Scientist: The surface our minibinder covers on this Germin-like protein from Vitis is a largely hydrophobic stretch of strands and loops, with a few charged side chains.

The target sequence is: MAQANIAPSGVVPTHTHPGSLEIILIAKGSVTVGLISSNNTVYLKTLKDEVIMVFPRGLLHFHVNTDRTQTLFWVIFCSSNLDLQILNNALFGNNLPSELIENTTFLDDDEVKRLKALLGGSG

The starting binder, 89 residues long, is: GMTIRRDPKKDRATFVRMLKGRLLTITIEFLPSPDDPDVYDSVRITVTLDNDPKNRRVVDVDGYPTEFRIRVSDDGKTVTVEVFNLEDQ

Modelled complex:
């Protein structure tokens, strides 16, 4: 279980939880959430105080505070907090070779290298 | 303020807060898959007003993106849970 406290314009970047549903409960403010389903459908919604959202196991999702005030929500899992893959870190924050990233994502070499420099990756 | 308790013997969490002068209790329980007891892909949400079993709503969610809106009536006497399965929209 974790508490998320997100300043205006703050983000929880695109991520997945391979082993568990994620449940959030909005305690204060609002948050815009996005979810990409396995059939590539985008669900985008702004959640307000007293709202619960269920994110299915393993699907890519993110949270953004699009409001002008601080947002507080609780994040609940049935498994460990270590059950987390952040997309940007998985692609650009490790030693995955740049050529393989470029070939599998169609990103330009200069952009991959820029993101690795920003996120601490190599290769 | 929201008060949180995690039951270590069950995969559940309980949230308690005051809303419109009433005690709102939200319990979230992770449900194991019937096909694999080590996989949790559904959840039970129980919302109770003033710990009154006559003012309790229980909703199960099975692996769909789902929004729940918890409403306490204007007179403060009843709680409802509006369920929006986002794949039906």
């Amino acid at each position: 279980m974790a508490q998320a406290n997100i300043a205006p314009s703050g983000v929880v970047p695109t991520h997945t939880h391979p082993g568990s549903l994620e449940i959030i409960l909005i305690a204060k403010g609002s948050v815009t959430v996005g979810l990409i389903s396995s059939n590539n459908t985008v669900y985008l919604k702004t959640l307000k105080d007293e709202v619960i959202m269920v994110f299915p196991r393993g699907l890519l999702h993110f949270h953004v505070n699009t409001d002008r005030t601080q947002t507080l929500f609780w994040v609940i899992f049935c498994s460990s907090n270590l059950d987390l893959q952040i997309l940007n870190n998985a692609l650009f924050g490790n030693n995955l070779p740049s050529e393989l990233i470029e070939n599998t994502t169609f990103l330009d070499d200069d952009e991959v290298k820029r993101l690795k420099a920003l996120l601490g990756g190599s290769g | 303020g929201m008060t949180i308790r995690r039951d270590p013997k069950k995969d559940r969490a309980t949230f308690v807060r005051m809303l419109k002068g009433r005690l709102l209790t939200i319990t979230i329980e992770f449900l194991p898959s019937p096909d694999d007891p080590d996989v949790y892909d559904s959840v039970r949400i129980t919302v109770t007003l003033d710990n009154d079993p006559k003012n309790r709503r229980v909703v199960d969610v099975d692996g769909y993106p789902t929004e729940f809106r918890i409403r306490v009536s204007d007179d403060g006497k009843t709680v409802t849970v509006e369920v929006f399965n986002l794949e039906d929209q």

Colleague: All the structures and outcomes here come from computation, and none has been checked by experiment. Each variant is compared with the reference, the best design so far.

Scientist: What happens with R17P+I26N, in binder strands 2 and 3?

Colleague: Predicted affinity decreases sharply, and the variant cannot be placed reliably on the target. In the reference, binder Arg17 forms salt bridges with target Asp49 and Glu50, while binder Ile26 rests on target Leu25. Proline may disrupt the strand and asparagine may suit a greasy patch poorly, but their effects aren't separated here.

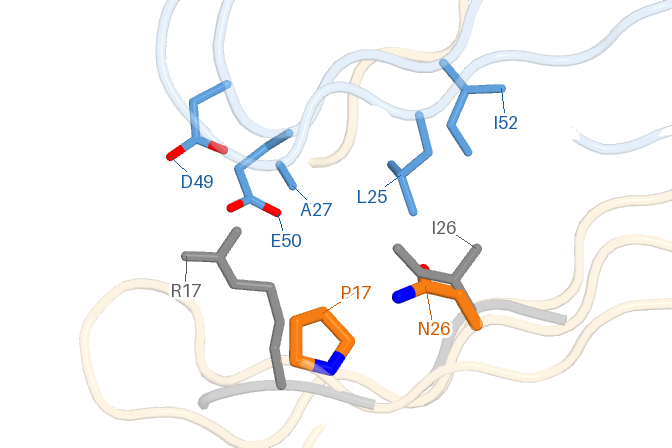
R17P+I26N is laid onto the earlier design's pose, with old side chains gray, new ones orange, and target residues including Leu25, Asp49 and Glu50 blue. The close-ups each come from a single predicted structure, whose polar contacts are dashed; the text counts only contacts that most of the models share.

Scientist: And R17K alone?

Colleague: It is about level by the score, so the reference stays. Lysine keeps the salt bridge to target Glu50 but loses the one to Asp49. A positive charge reaching Glu50 may be sufficient.

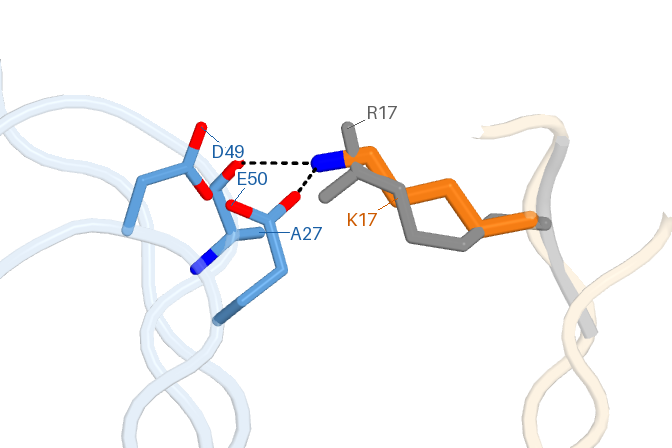
R17K is shown near target Ala27, Asp49 and Glu50.

Scientist: How about D41E+L86F, in strand 4 and the loop at the binder's tail?

Colleague: Predicted affinity hardly changes. The longer binder Glu41 reaches target Arg57 for a salt bridge. Binder Phe86 keeps leucine's contacts with target Tyr43, Lys45 and Met53, adding a backbone hydrogen bond to Tyr43. Contacts lost elsewhere, with target Leu25, Ala27 and Val54, may offset those gains.

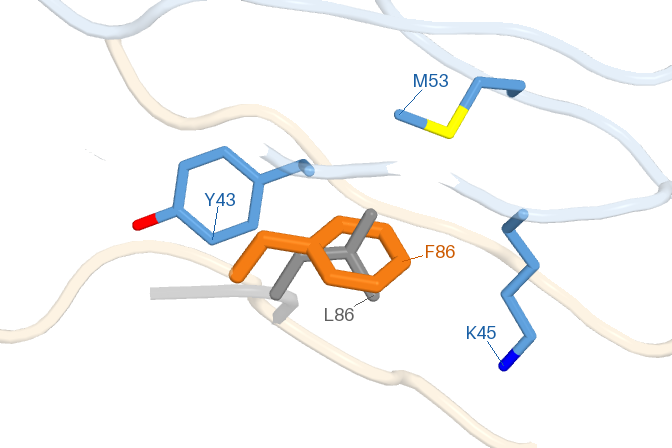
L86F appears beside target Tyr43, Lys45 and Met53.

Scientist: What does P65W do, in the loop before strand 6?

Colleague: It is predicted to leave binding much as it is. Proline touches target Leu35 and Pro56, whereas tryptophan spreads across Val33, Leu35, Tyr43, Met53 and Phe55. There seems to be room for a large ring, but covering more surface brings no clear benefit.

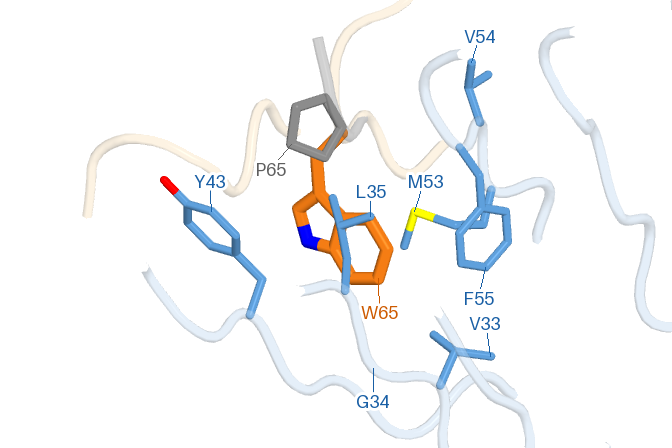
P65W is drawn with target Val33, Leu35, Tyr43, Met53 and Phe55.

Scientist: And Q89Y, at the binder's C-terminus?

Colleague: The variant roughly ties with the reference by the score. Glutamine only grazes target Lys45, and tyrosine finds no lasting partner, so this position probably contributes little.

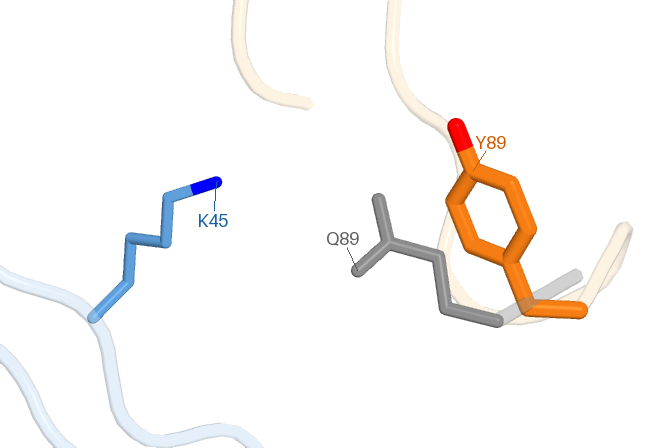
Q89Y is shown with target Lys45.

Scientist: What about D11Q+F68V, in strands 2 and 6?

Colleague: This variant is predicted to bind more tightly and becomes the reference. Binder Gln11 lies against target Cys78, as aspartate does, but carries no charge. Binder Val68 gives up the ring's contacts with target Ile52 and Val54 while keeping the backbone hydrogen bond to Ile52. That suggests the strand pairing can do without the ring, though either swap could supply the gain.

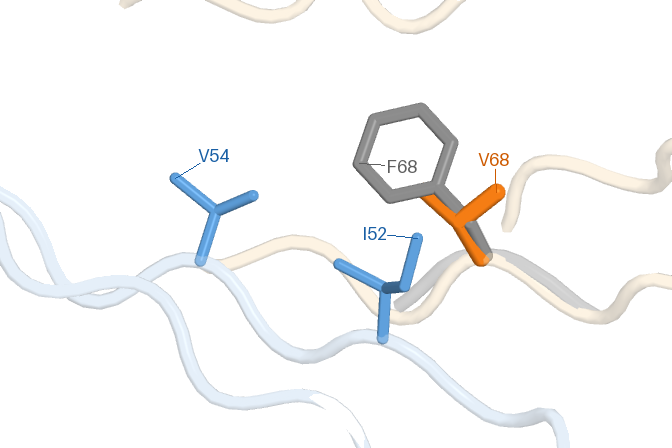
F68V appears alongside target Ile52 and Val54.

Scientist: How does F30V+V61I fare, in strands 3 and 5?

Colleague: Predicted affinity holds about steady. Binder Phe30 touches target Leu21, Ile23, Ile76, Phe77 and Cys78, and valine retains only Cys78. Binder Ile61 still meets target Val54, and binder Val43 picks up target Leu21. The contacts don't fully explain why losing so much packing is tolerated.

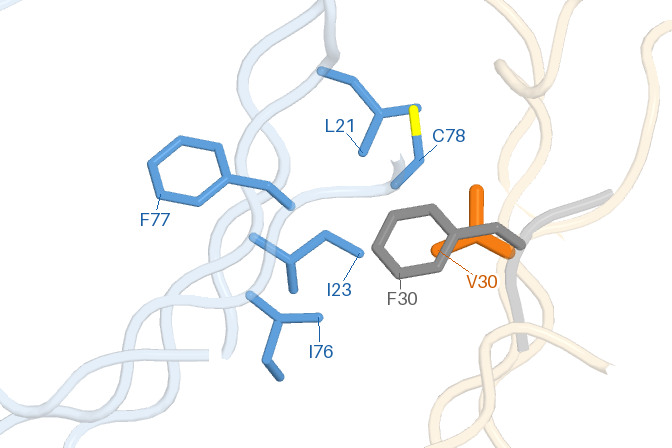
F30V is drawn among target Leu21, Ile23, Ile76, Phe77 and Cys78.

Scientist: Back in the loop before strand 6, what about P65A?

Colleague: It makes no appreciable difference by the score. In this reference, proline contacts target Leu35, Tyr43 and Pro56, while alanine reaches only Pro56. Taken with tryptophan, this suggests that size matters little here.

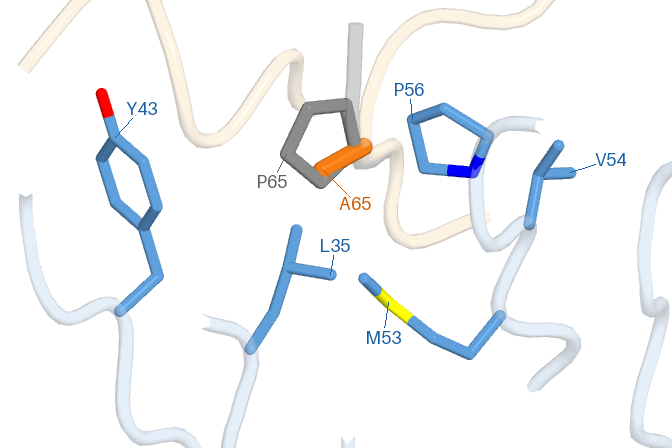
P65A is shown near target Leu35, Tyr43 and Pro56.

Scientist: And E87A, in the tail?

Colleague: Binding is predicted to stay about the same. Alanine leans on target Tyr43 just as glutamate does, so the negative charge appears dispensable.

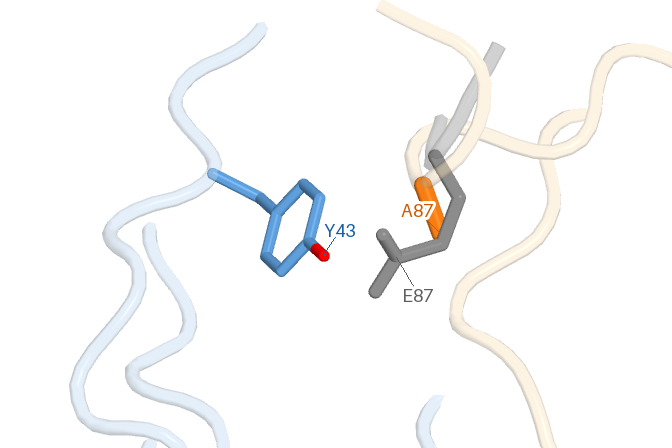
E87A appears next to target Tyr43.

Scientist: What about E87P at the same position?

Colleague: Again, predicted affinity scarcely moves. Proline merely brushes target Val42 and Tyr43, but its neighbours may compensate. Binder Leu86 gains contact with target Lys45, binder Asp88 meets target Thr41, and binder Gln89 forms a backbone hydrogen bond with target Val42.

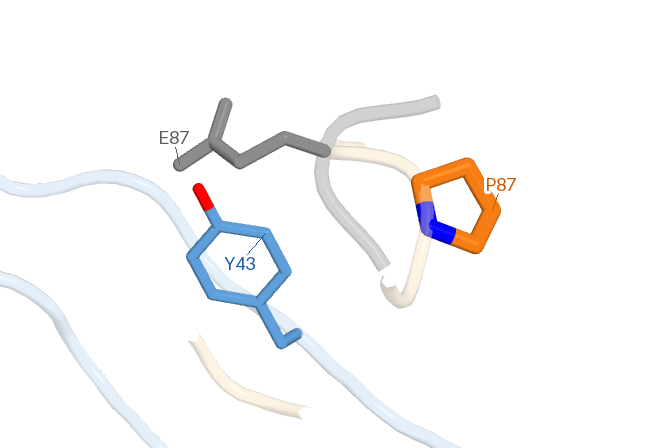
E87P is drawn with target Tyr43.

Scientist: How does I28F+P65Y compare, with aromatic rings in strand 3 and the loop before strand 6?

Colleague: It is on a par with the reference by the score, so neither swap is kept. Binder Phe28 extends beyond target Ile23 to Ile52 and Ile76, and binder Tyr65 adds target Met53 and Phe55. However, binder Ile45 loses target Ile52, among other losses, so the rings may mostly redistribute the packing.

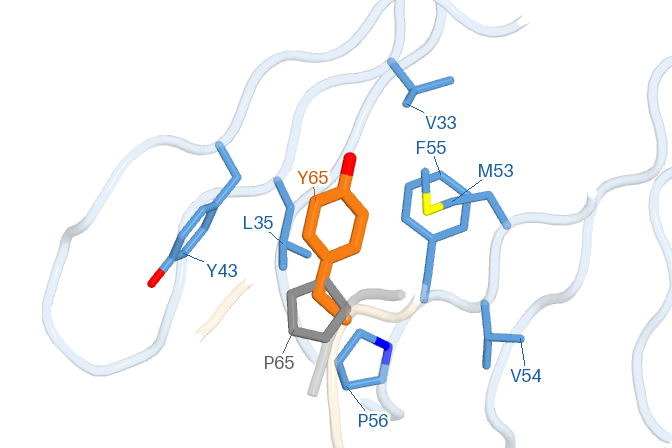
P65Y is shown among target Leu35, Tyr43, Met53, Phe55 and Pro56.

Scientist: What does E67N do, in strand 6?

Colleague: That swap is predicted to impair binding. Binder Glu67 makes a salt bridge with target Lys45 and lies along Leu47 and Val51. The shorter, neutral asparagine keeps only Val51, which suggests that glutamate's charge and reach suit this spot.

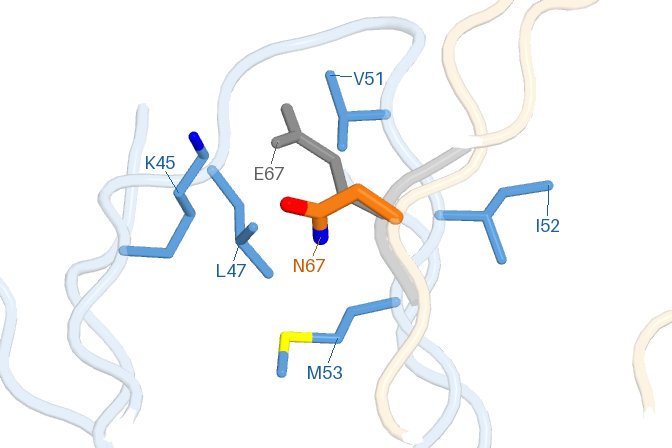
E67N appears with target Lys45, Leu47 and Val51.

Scientist: And Y64G, in the loop leading into that strand?

Colleague: Predicted affinity increases, and Gly64 joins the reference. Tyrosine only skims target Val54 and Pro56, and glycine has just a faint contact with Pro56. Elsewhere, binder Leu86 gains target Lys45. Glycine might let the loop settle more comfortably, but the local contacts don't establish a cause.

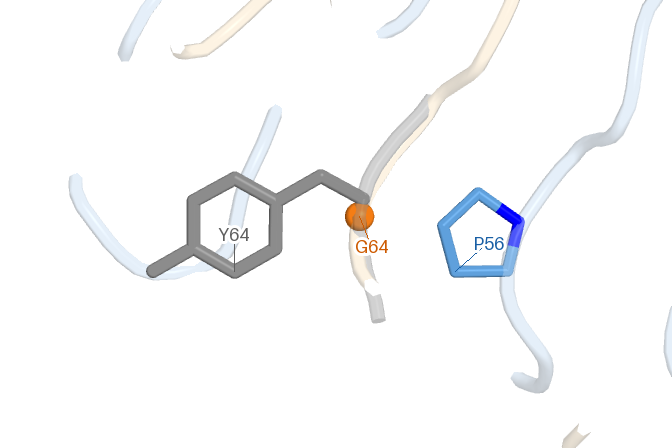
Y64G is drawn near target Pro56.

Scientist: What about I45E, in strand 4?

Colleague: The variant is inferior by the score. Glutamate still touches target Ile52, as isoleucine does, but holding a charge against a hydrophobic side chain probably costs favorable interactions with water. Binder Arg17 also loses its packing against target Glu50.

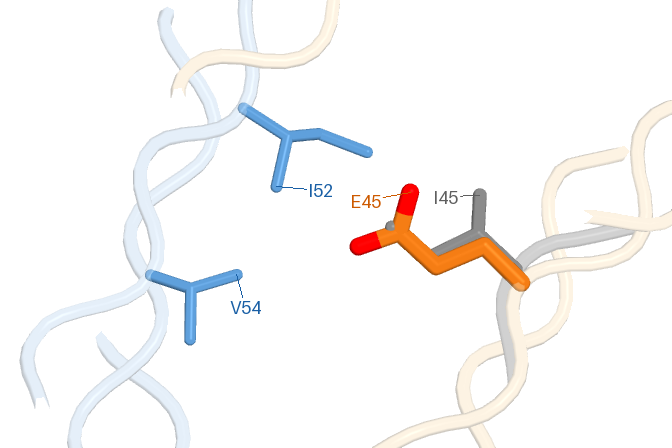
I45E is shown beside target Ile52 and Val54.

Scientist: Returning to the tail, how does E87L fare?

Colleague: It is predicted to bind more weakly. Leucine doesn't maintain glutamate's contact with target Tyr43, and packing is lost between binder Leu86 and target Lys45, and between binder Arg17 and target Glu50. Alanine and proline are tolerated in an earlier reference, so the missing charge is an unlikely explanation alone. Leucine may shift the tail without the compensating contacts that accompany proline.

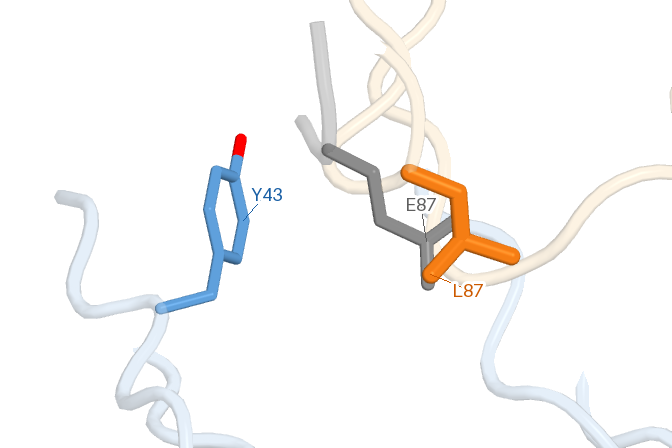
E87L appears with target Tyr43.

Scientist: And I26N+E67L, in strands 3 and 6?

Colleague: Predicted affinity decreases, so both are left behind. Binder Asn26 hardly reaches target Leu25, isoleucine's hydrophobic partner. Binder Leu67 touches target Lys45 and Val51 but loses Leu47 and cannot form the salt bridge. Either loss could be responsible, and the latter would agree with E67N.

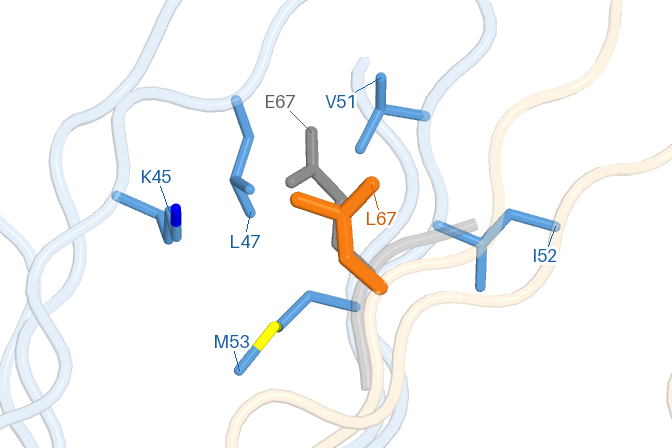
E67L is drawn alongside target Lys45, Leu47 and Val51.

Scientist: What happens with R6W, in strand 1?

Colleague: It is superior by the score and is carried forward. In the reference, arginine donates a hydrogen bond to the backbone of target Phe77. Tryptophan instead lies against target Ile76, while binder Ala13 also gains Ile76 and binder Ile28 gains target Ile52. The added hydrophobic packing plausibly outweighs the losses, which include binder Gln11's hydrogen bond to the backbone of target Cys78.

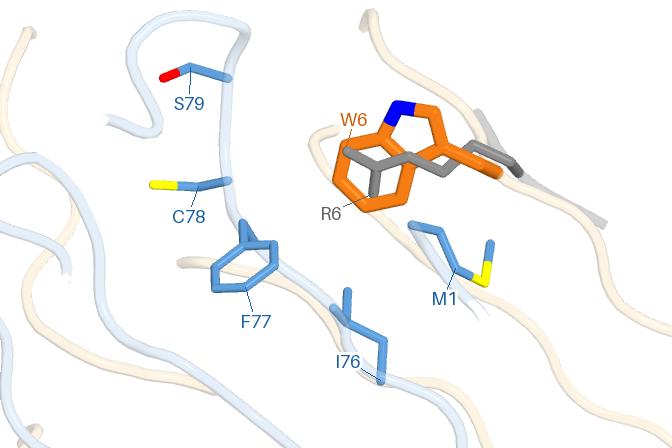
R6W is shown with target Met1, Ile76, Phe77 and Cys78.

Scientist: And I4A, in the same strand?

Colleague: This swap is predicted to improve binding, so it is kept. Alanine preserves isoleucine's contacts with target Met1 and Trp74, and binder Gln11 gains a hydrogen bond to target Ser79. A smaller side chain may ease the fit beside binder Trp6, though that is an inference.

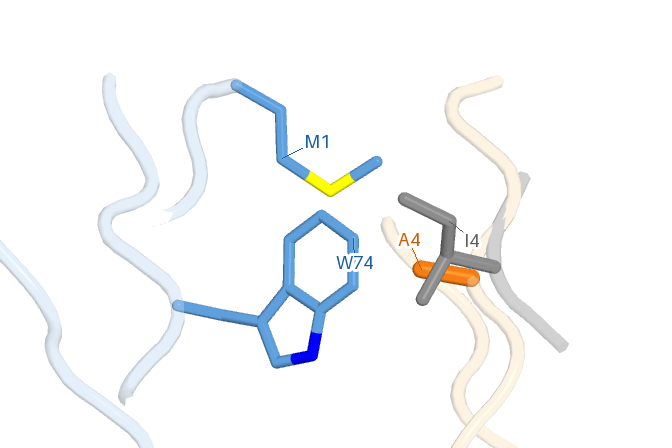
I4A appears beside target Met1 and Trp74.

Scientist: Which design is best overall?

Colleague: The one carrying I4A+R6W+D11Q+Y64G+F68V. It is far superior to the start by the score, and its interface is modelled with confidence.

Its sequence is: GMTARWDPKKQRATFVRMLKGRLLTITIEFLPSPDDPDVYDSVRITVTLDNDPKNRRVVDVDGGPTEVRIRVSDDGKTVTVEVFNLEDQ

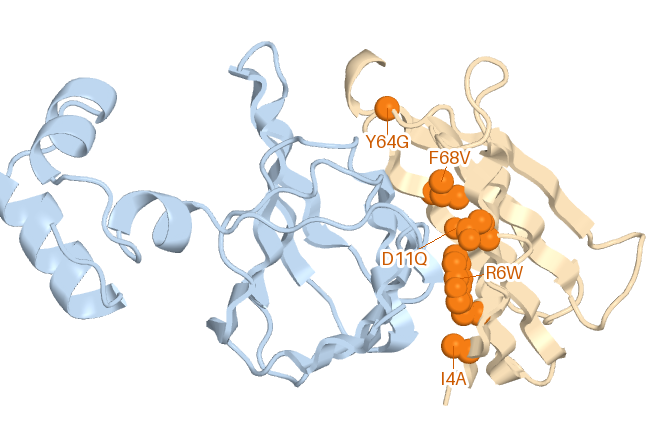
The whole final complex has the target in pale blue and the binder in pale orange, with side chains that differ from the start as orange spheres.

Scientist: So what does this target want from a binder?

Colleague: The predictions favor a hydrophobic face joined to a paired strand. Binder Trp6, Phe15, Ile26, Ile28, Phe30 and Ile45 cover the patch around target Ile23, Leu25, Ile52, Trp74 and Ile76. The backbones of binder Thr66, Val68 and Ile70 pair with target Val54, Ile52 and Glu50.

Around that core, they favor glutamate at binder position 67 for target Lys45, and a positive side chain at binder position 17 for target Glu50. They also favor a small residue at binder position 4 beside Trp6, glycine at 64, and Gln11 together with Val68.

Extra bulk at binder positions 65 and 89 earns nothing evident. The predictions argue against a negative charge at binder position 45, leucine at 87, removing the charge at 67 and, most strongly, combining proline at 17 with asparagine at 26.